Side-chain replacements in a minibinder against a lactococcin 972 family bacteriocin

The starting design was a 79-residue minibinder that laid two helices against a lactococcin 972 family bacteriocin from Vagococcus salmoninarum. All structures and effects on binding described here were computed by a model, and none was measured.

Target: MIIATLLLTTASTALATASLNDRHSGSEVVSETTRYEDGPMAGGWWTRGKSGSNLISEYKHYTKEGRGSCRNGNATFSDGGWKPAETWSKSKVGYTLLGGNKVYYDYK

Starting design: DKELMMLLLNILLVLSVTIRNIDAQLEKLREEEESDPDNKEIRISIKILEFIREIFRIIYDYIKGLFRKVEEEEAKESN

Here is the predicted structure of the unmutated complex.
Amino acid sequence: MIIATLLLTTASTALATASLNDRHSGSEVVSETTRYEDGPMAGGWWTRGKSGSNLISEYKHYTKEGRGSCRNGNATFSDGGWKPAETWSKSKVGYTLLGGNKVYYDYK
Amino acid sequence: DKELMMLLLNILLVLSVTIRNIDAQLEKLREEEESDPDNKEIRISIKILEFIREIFRIIYDYIKGLFRKVEEEEAKESN
């Protein structure tokens, strides 16, 4: 059981890594159970989720222009704007308890 | 050195996906344990996988620290 699990994990990791690095844009739904996360994403660093009473999306691409943005359940949109490589694009709006909170990154 | 920074970033991505996949398997095993609580093979598998996960987390944190130092040095050189 454990050996088969490790083999499947290794193969899945290779496929997931390649897919994540090729995406020029991405989105995630943020909920009360979804954690604040930060980490590598598509050649950049993406920090996103619920922070206190706010919804945030902050994205920095290391070689290309990057953009972080977010939209809450009241359709209030925050656009961090396109930023040069190695520059944070930051967005923030109030978190909507009833849902509808989404975070985005883009690079070009 | 930008090449080193990007190499470390890719290593962090691989480690993060590996940890995520281990967590998914742990969730599945814990569901199986609830259905068969006297099965010692399931419990042993969970403990081994938890140990392996912790090793990967330690490595991830170490590499993240190195990445942050290289990132800071790259920012200074770009100024």

The binder's first helix ran from target Tyr62, past Trp45 and Pro40, to the target's N-terminal helix. Its second helix also reached Trp45 and Tyr62, and formed salt bridges with target Asp38 and Lys60. Each mutant was made from, and compared with, the best design so far, called the baseline.

The first mutant, N21A, replaced an asparagine that touched target Thr9 and hydrogen-bonded to Thr13. It was expected to lower affinity. No reliable pose emerged, perhaps because alanine could not supply the hydrogen bond.

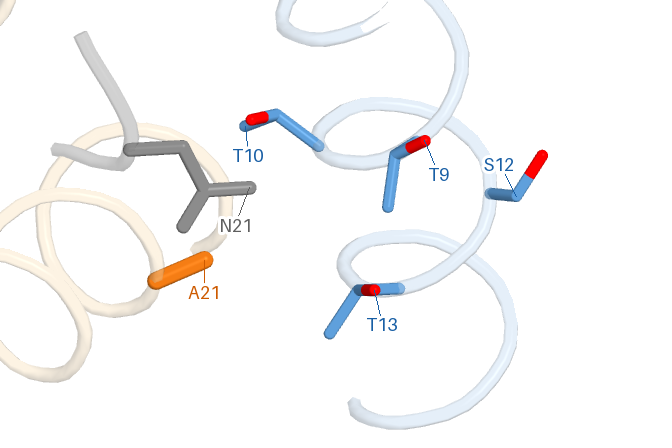
N21A near target Thr9 and Thr13, with the old side chain gray, the new one orange and target residues blue. Only one of the repeated predictions is pictured each time, with dashes for its possible hydrogen bonds; some don't hold up in repeat predictions, and the text doesn't count them.

F67P replaced a phenylalanine resting on target Trp45 and Tyr62. According to the model, it likely diminished binding greatly, and the binder could not be placed with confidence. Proline removed an aromatic surface and probably also distorted the second helix.

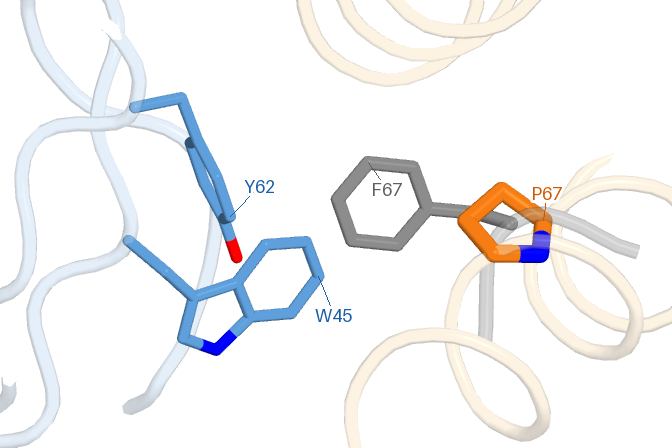
F67P, laid onto the baseline pose, beside target Trp45 and Tyr62.

L9V shortened a leucine lying among target Pro40, Gly43, Trp45 and Tyr62. The change was predicted to hurt binding badly and left the pose uncertain. Valine, although hydrophobic, branches close to the backbone and probably could not fill the same space.

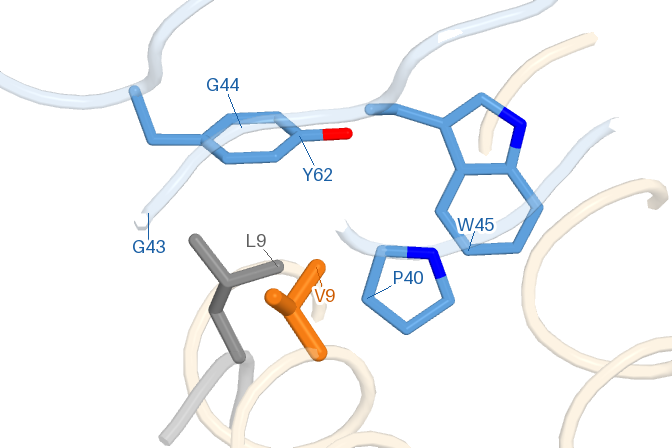
L9V among target Pro40, Gly43, Trp45 and Tyr62.

The next mutant combined K2F, L7F, L13S and S16Y. Binder Lys2 had paired with target Glu86 and the Tyr62 backbone, while Leu7 had no stable contact. Leu13 had touched target Thr17 and Pro40, and Ser16 had only grazed Pro40. This variant was predicted to bind far better and became the baseline, with all four replacements carried forward.

The new Tyr16 hydrogen-bonded to target Glu37 and Arg48 and lay against Gly39 and Pro40. Binder Phe2 rested on target Thr63 and Glu86, Ser13 stayed against Pro40, and Phe7 remained unengaged. Elsewhere, binder Thr18 reached target Thr13 and binder Tyr60 reached Pro40. Tyrosine's combination of ring and hydroxyl plausibly suited this partly charged patch, but no single replacement could be credited.

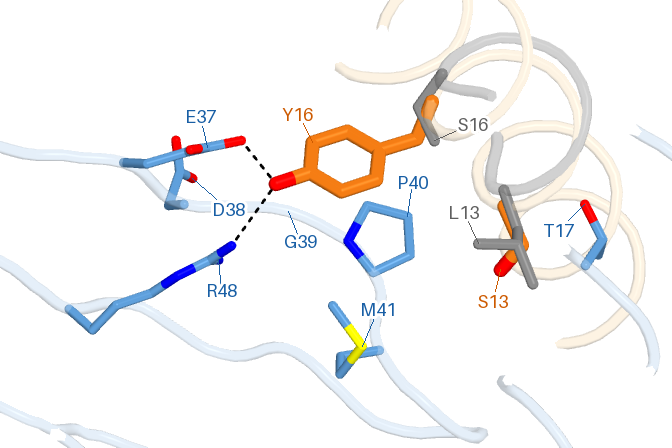
S16Y and L13S near target Thr17, Glu37, Gly39, Pro40 and Arg48.

E3A altered a glutamate with no lasting target contact. It was expected to lower affinity. The alanine made no such contact either, so the contacts did not explain the result.

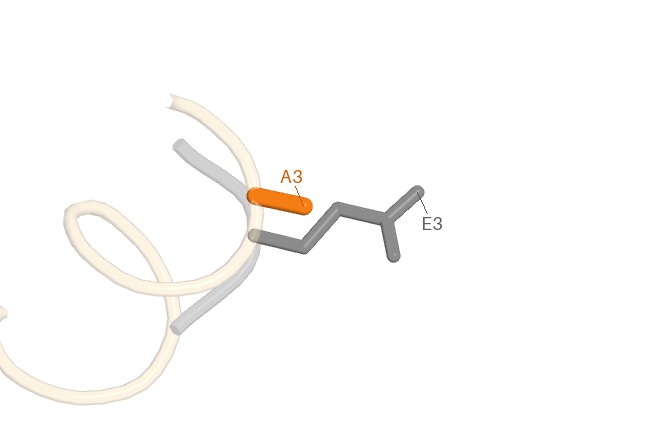
E3A, with no target residue close enough to be drawn.

I52V, Y60W, K64F and E71K were made together in the second helix. Binder Ile52 had touched target Leu6, and Tyr60 had touched Pro40. Binder Lys64 had paired with target Asp38 and lain on Trp45, while Glu71 had paired with Lys60 and both packed against and hydrogen-bonded to Tyr62. The model suggested that binding was greatly diminished, and gave no dependable pose. Removing both salt bridges and placing a positive charge near target Lys60 may have contributed.

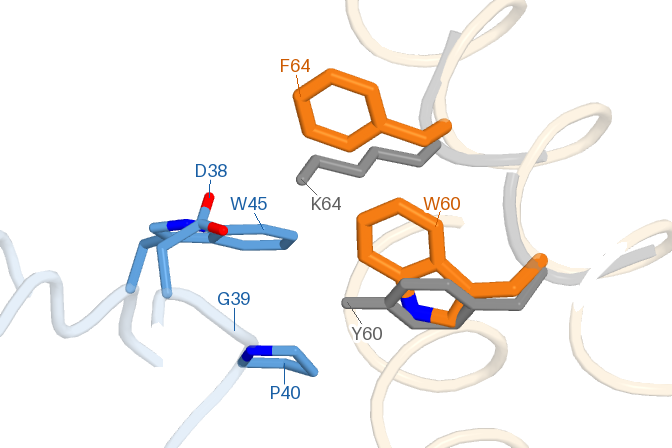
Y60W and K64F, laid onto the baseline pose, near target Asp38, Pro40 and Trp45.

Another mutant carried L12I, V14I, Y16Q and R68D. In the baseline, Leu12 lay on target Trp45, Val14 brushed Thr13 and Thr17, Tyr16 bonded to Glu37 and Arg48, and Arg68 paired with Asp38 and touched Trp45. The combined change was predicted to hurt binding severely. Binder Ile12 touched target Pro40 and Trp45, and Ile14 grazed Ala14, but Gln16 bonded only to the Asp38 backbone. Binder Asp68 lost contact, possibly repelled by target Asp38, and several contacts with the target's helix also disappeared.

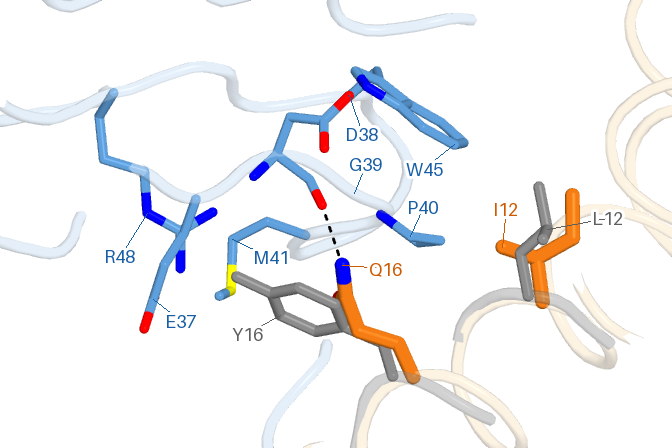
Y16Q and L12I near target Glu37, Asp38, Pro40, Trp45 and Arg48.

F2L, L9Q, Y60S and E71R altered, respectively, the residues contacting target Thr63 and Glu86, the patch around Trp45, Pro40, and Lys60 and Tyr62. The variant was computed to bind far worse, without a credible pose. A polar glutamine in a hydrophobic site and an arginine facing a lysine were both plausible causes.

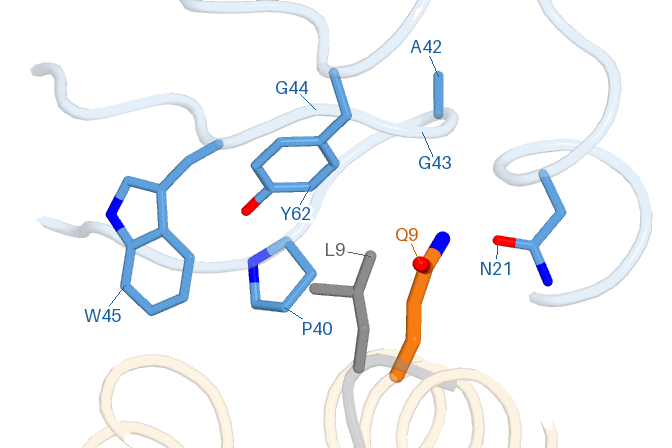
L9Q among target Pro40, Gly43, Trp45 and Tyr62.

I22M, Y60I, R68M and E71D came next. Binder Ile22 had brushed target Thr9, Tyr60 had rested on Pro40, and Arg68 and Glu71 had paired with Asp38 and Lys60. The set was expected to lower affinity. Binder Asp71 kept the glutamate's contacts and Met22 grazed target Thr10, but Ile60 disengaged and Met68 retained only Trp45. The pose shifted and binder Tyr16 lost its hydrogen bonds, losses that apparently outweighed new packing on target Ile3 and Ala14.

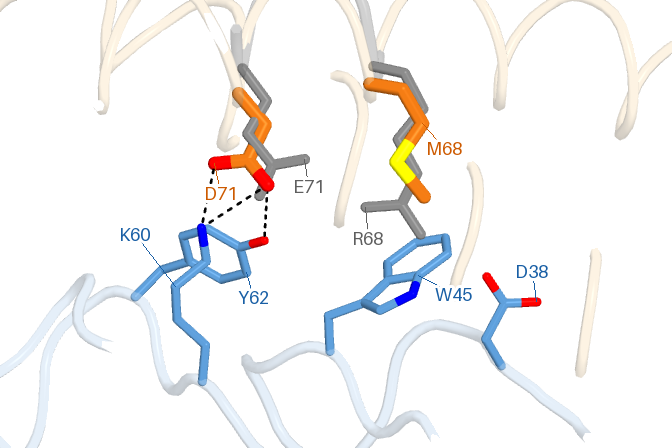
E71D and R68M beside target Asp38, Trp45, Lys60 and Tyr62.

L12W, V14T, V17H and N21S changed the leucine on target Trp45, two valines near Thr13 and Thr17, and the asparagine bonded to Thr13. By the model's account, binding likely fell sharply. With no trustworthy pose, the individual effects could not be separated.

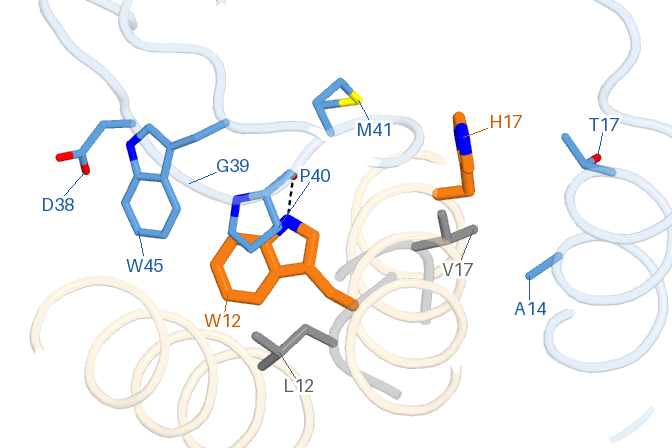
L12W and V17H near target Ala14, Thr17, Pro40 and Trp45.

L12A alone trimmed the leucine on target Trp45. The change was predicted to hurt binding greatly. The alanine touched target Pro40 instead, binder Ser13 left Pro40, and binder Tyr16 lost Glu37 and Gly39. A few contacts formed elsewhere, but the leucine had apparently helped hold its neighbours in position.

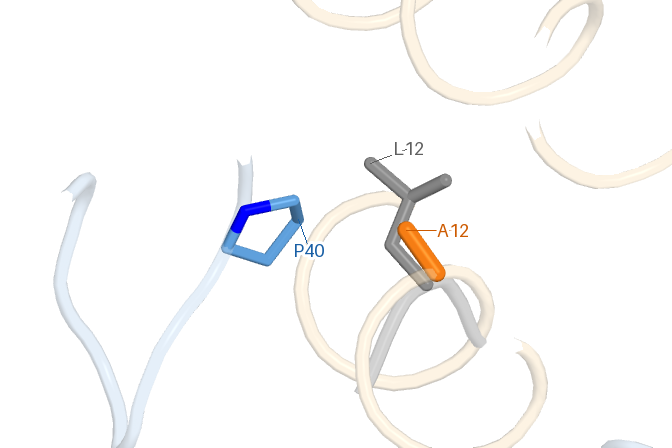
L12A beside target Pro40, with the old binder laid onto the new pose.

E71Q removed the charge from the glutamate contacting target Lys60 and Tyr62. The variant was modelled as binding far worse. Glutamine still hydrogen-bonded to both, but the salt bridge and the packing on Tyr62 were gone. Because the two side chains are nearly the same size, the negative charge was probably what mattered.

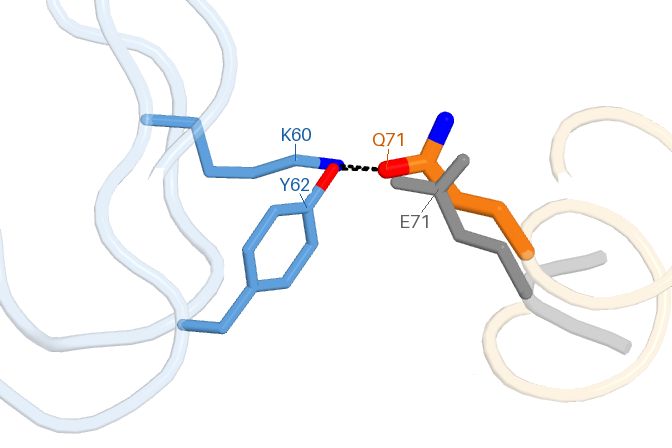
E71Q beside target Lys60 and Tyr62.

L12W, now on its own, enlarged the residue lying on target Trp45. It was expected to lower affinity steeply, and no convincing pose was found. Considered alongside L12A, this suggested a space that alanine underfilled and tryptophan crowded.

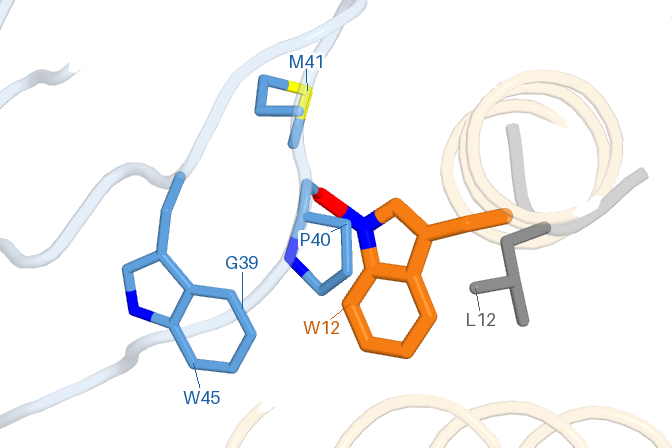
L12W near target Gly39, Pro40, Met41 and Trp45.

L9T returned to the leucine among target Pro40, Gly43, Trp45 and Tyr62. The model indicated much diminished binding and could not settle on a pose. Threonine is short like valine and polar like glutamine, consistent with a site needing both reach and hydrophobicity.

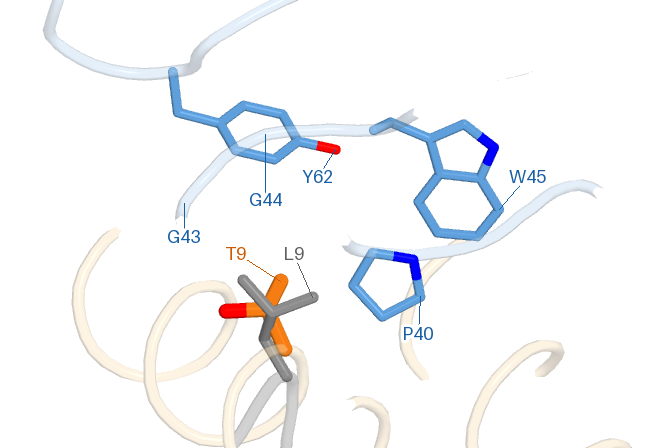
L9T among target Pro40, Gly43, Trp45 and Tyr62.

L12A, Y16F, R68S and E71L together altered the residues engaging target Trp45, Glu37 and Arg48, Asp38, and Lys60, respectively. The change was predicted to hurt binding badly, leaving no reliable pose. L12A had been costly alone, so the effect of losing the tyrosine hydroxyl or the two charges could not be judged.

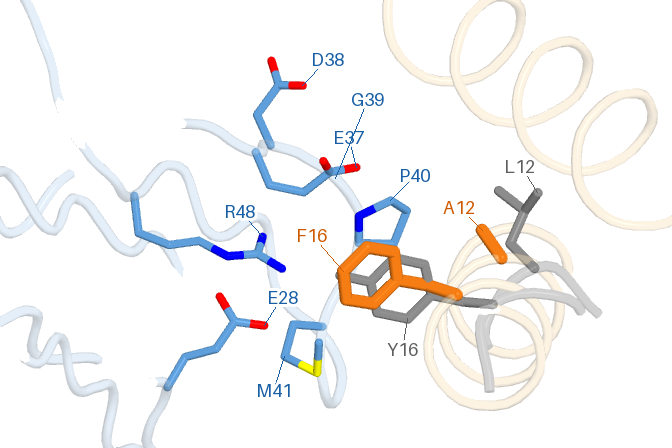
Y16F and L12A near target Glu37, Gly39, Pro40 and Arg48.

V17A shortened a valine resting on target Thr13 and Thr17. The variant was predicted to bind better and became the baseline. Alanine made no steady contact, but binder Asn21 now packed on target Thr13 and Ile48 on Ile3. Binder Thr18 moved from target Thr13 to Thr10, Arg20 exchanged Glu37 for Glu28, and Gln25 left Thr5. The smaller side chain may have let the helices settle differently, and alanine also favors helix formation more than valine does.

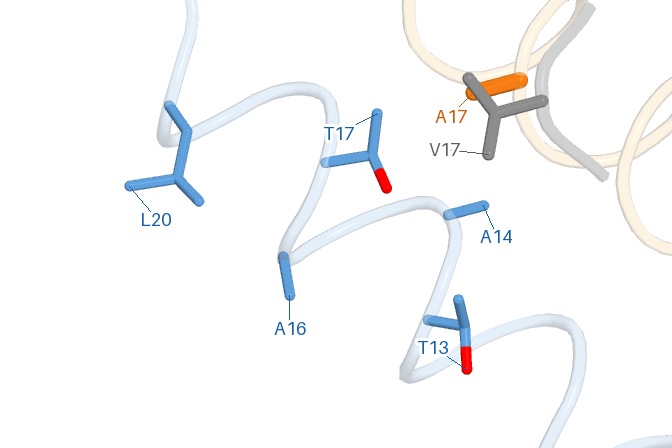
V17A near target Thr13, Ala14 and Thr17.

This mutant, carrying K2F, L7F, L13S, S16Y and V17A, was the best overall. Its interface was modelled with confidence, and it was predicted to bind far better than the starting design.

Final design: DFELMMFLLNILSVLYATIRNIDAQLEKLREEEESDPDNKEIRISIKILEFIREIFRIIYDYIKGLFRKVEEEEAKESN

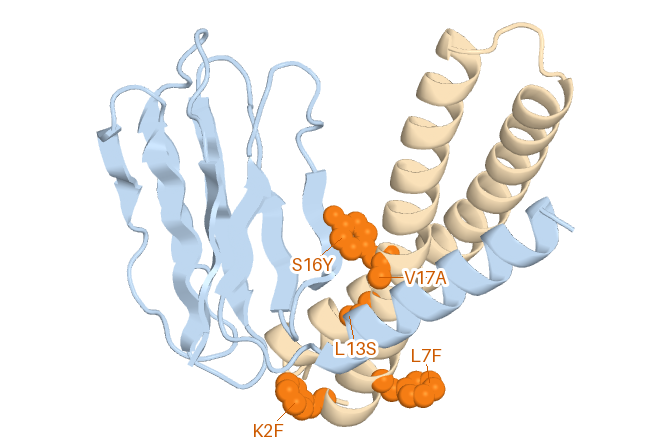
The final complex, with the target pale blue, the binder pale orange and side chains that differ from the start as orange spheres.

Overall, the predictions favored a closely fitted hydrophobic centre on target Trp45 and Tyr62, supplied by binder Leu9, Leu12 and Phe67. Around it, they favored a negative charge at binder position 71 facing target Lys60, asparagine at 21 and a small residue at 17. Binder Tyr16 against target Glu37 and Arg48, Tyr60 on Pro40, and positive charges at 64 and 68 beside Asp38 also belonged to the best design, although these were varied only in combinations. The predictions argued against shorter or polar residues at 9, much smaller or larger ones at 12, proline at 67, and loss of the charge at 71.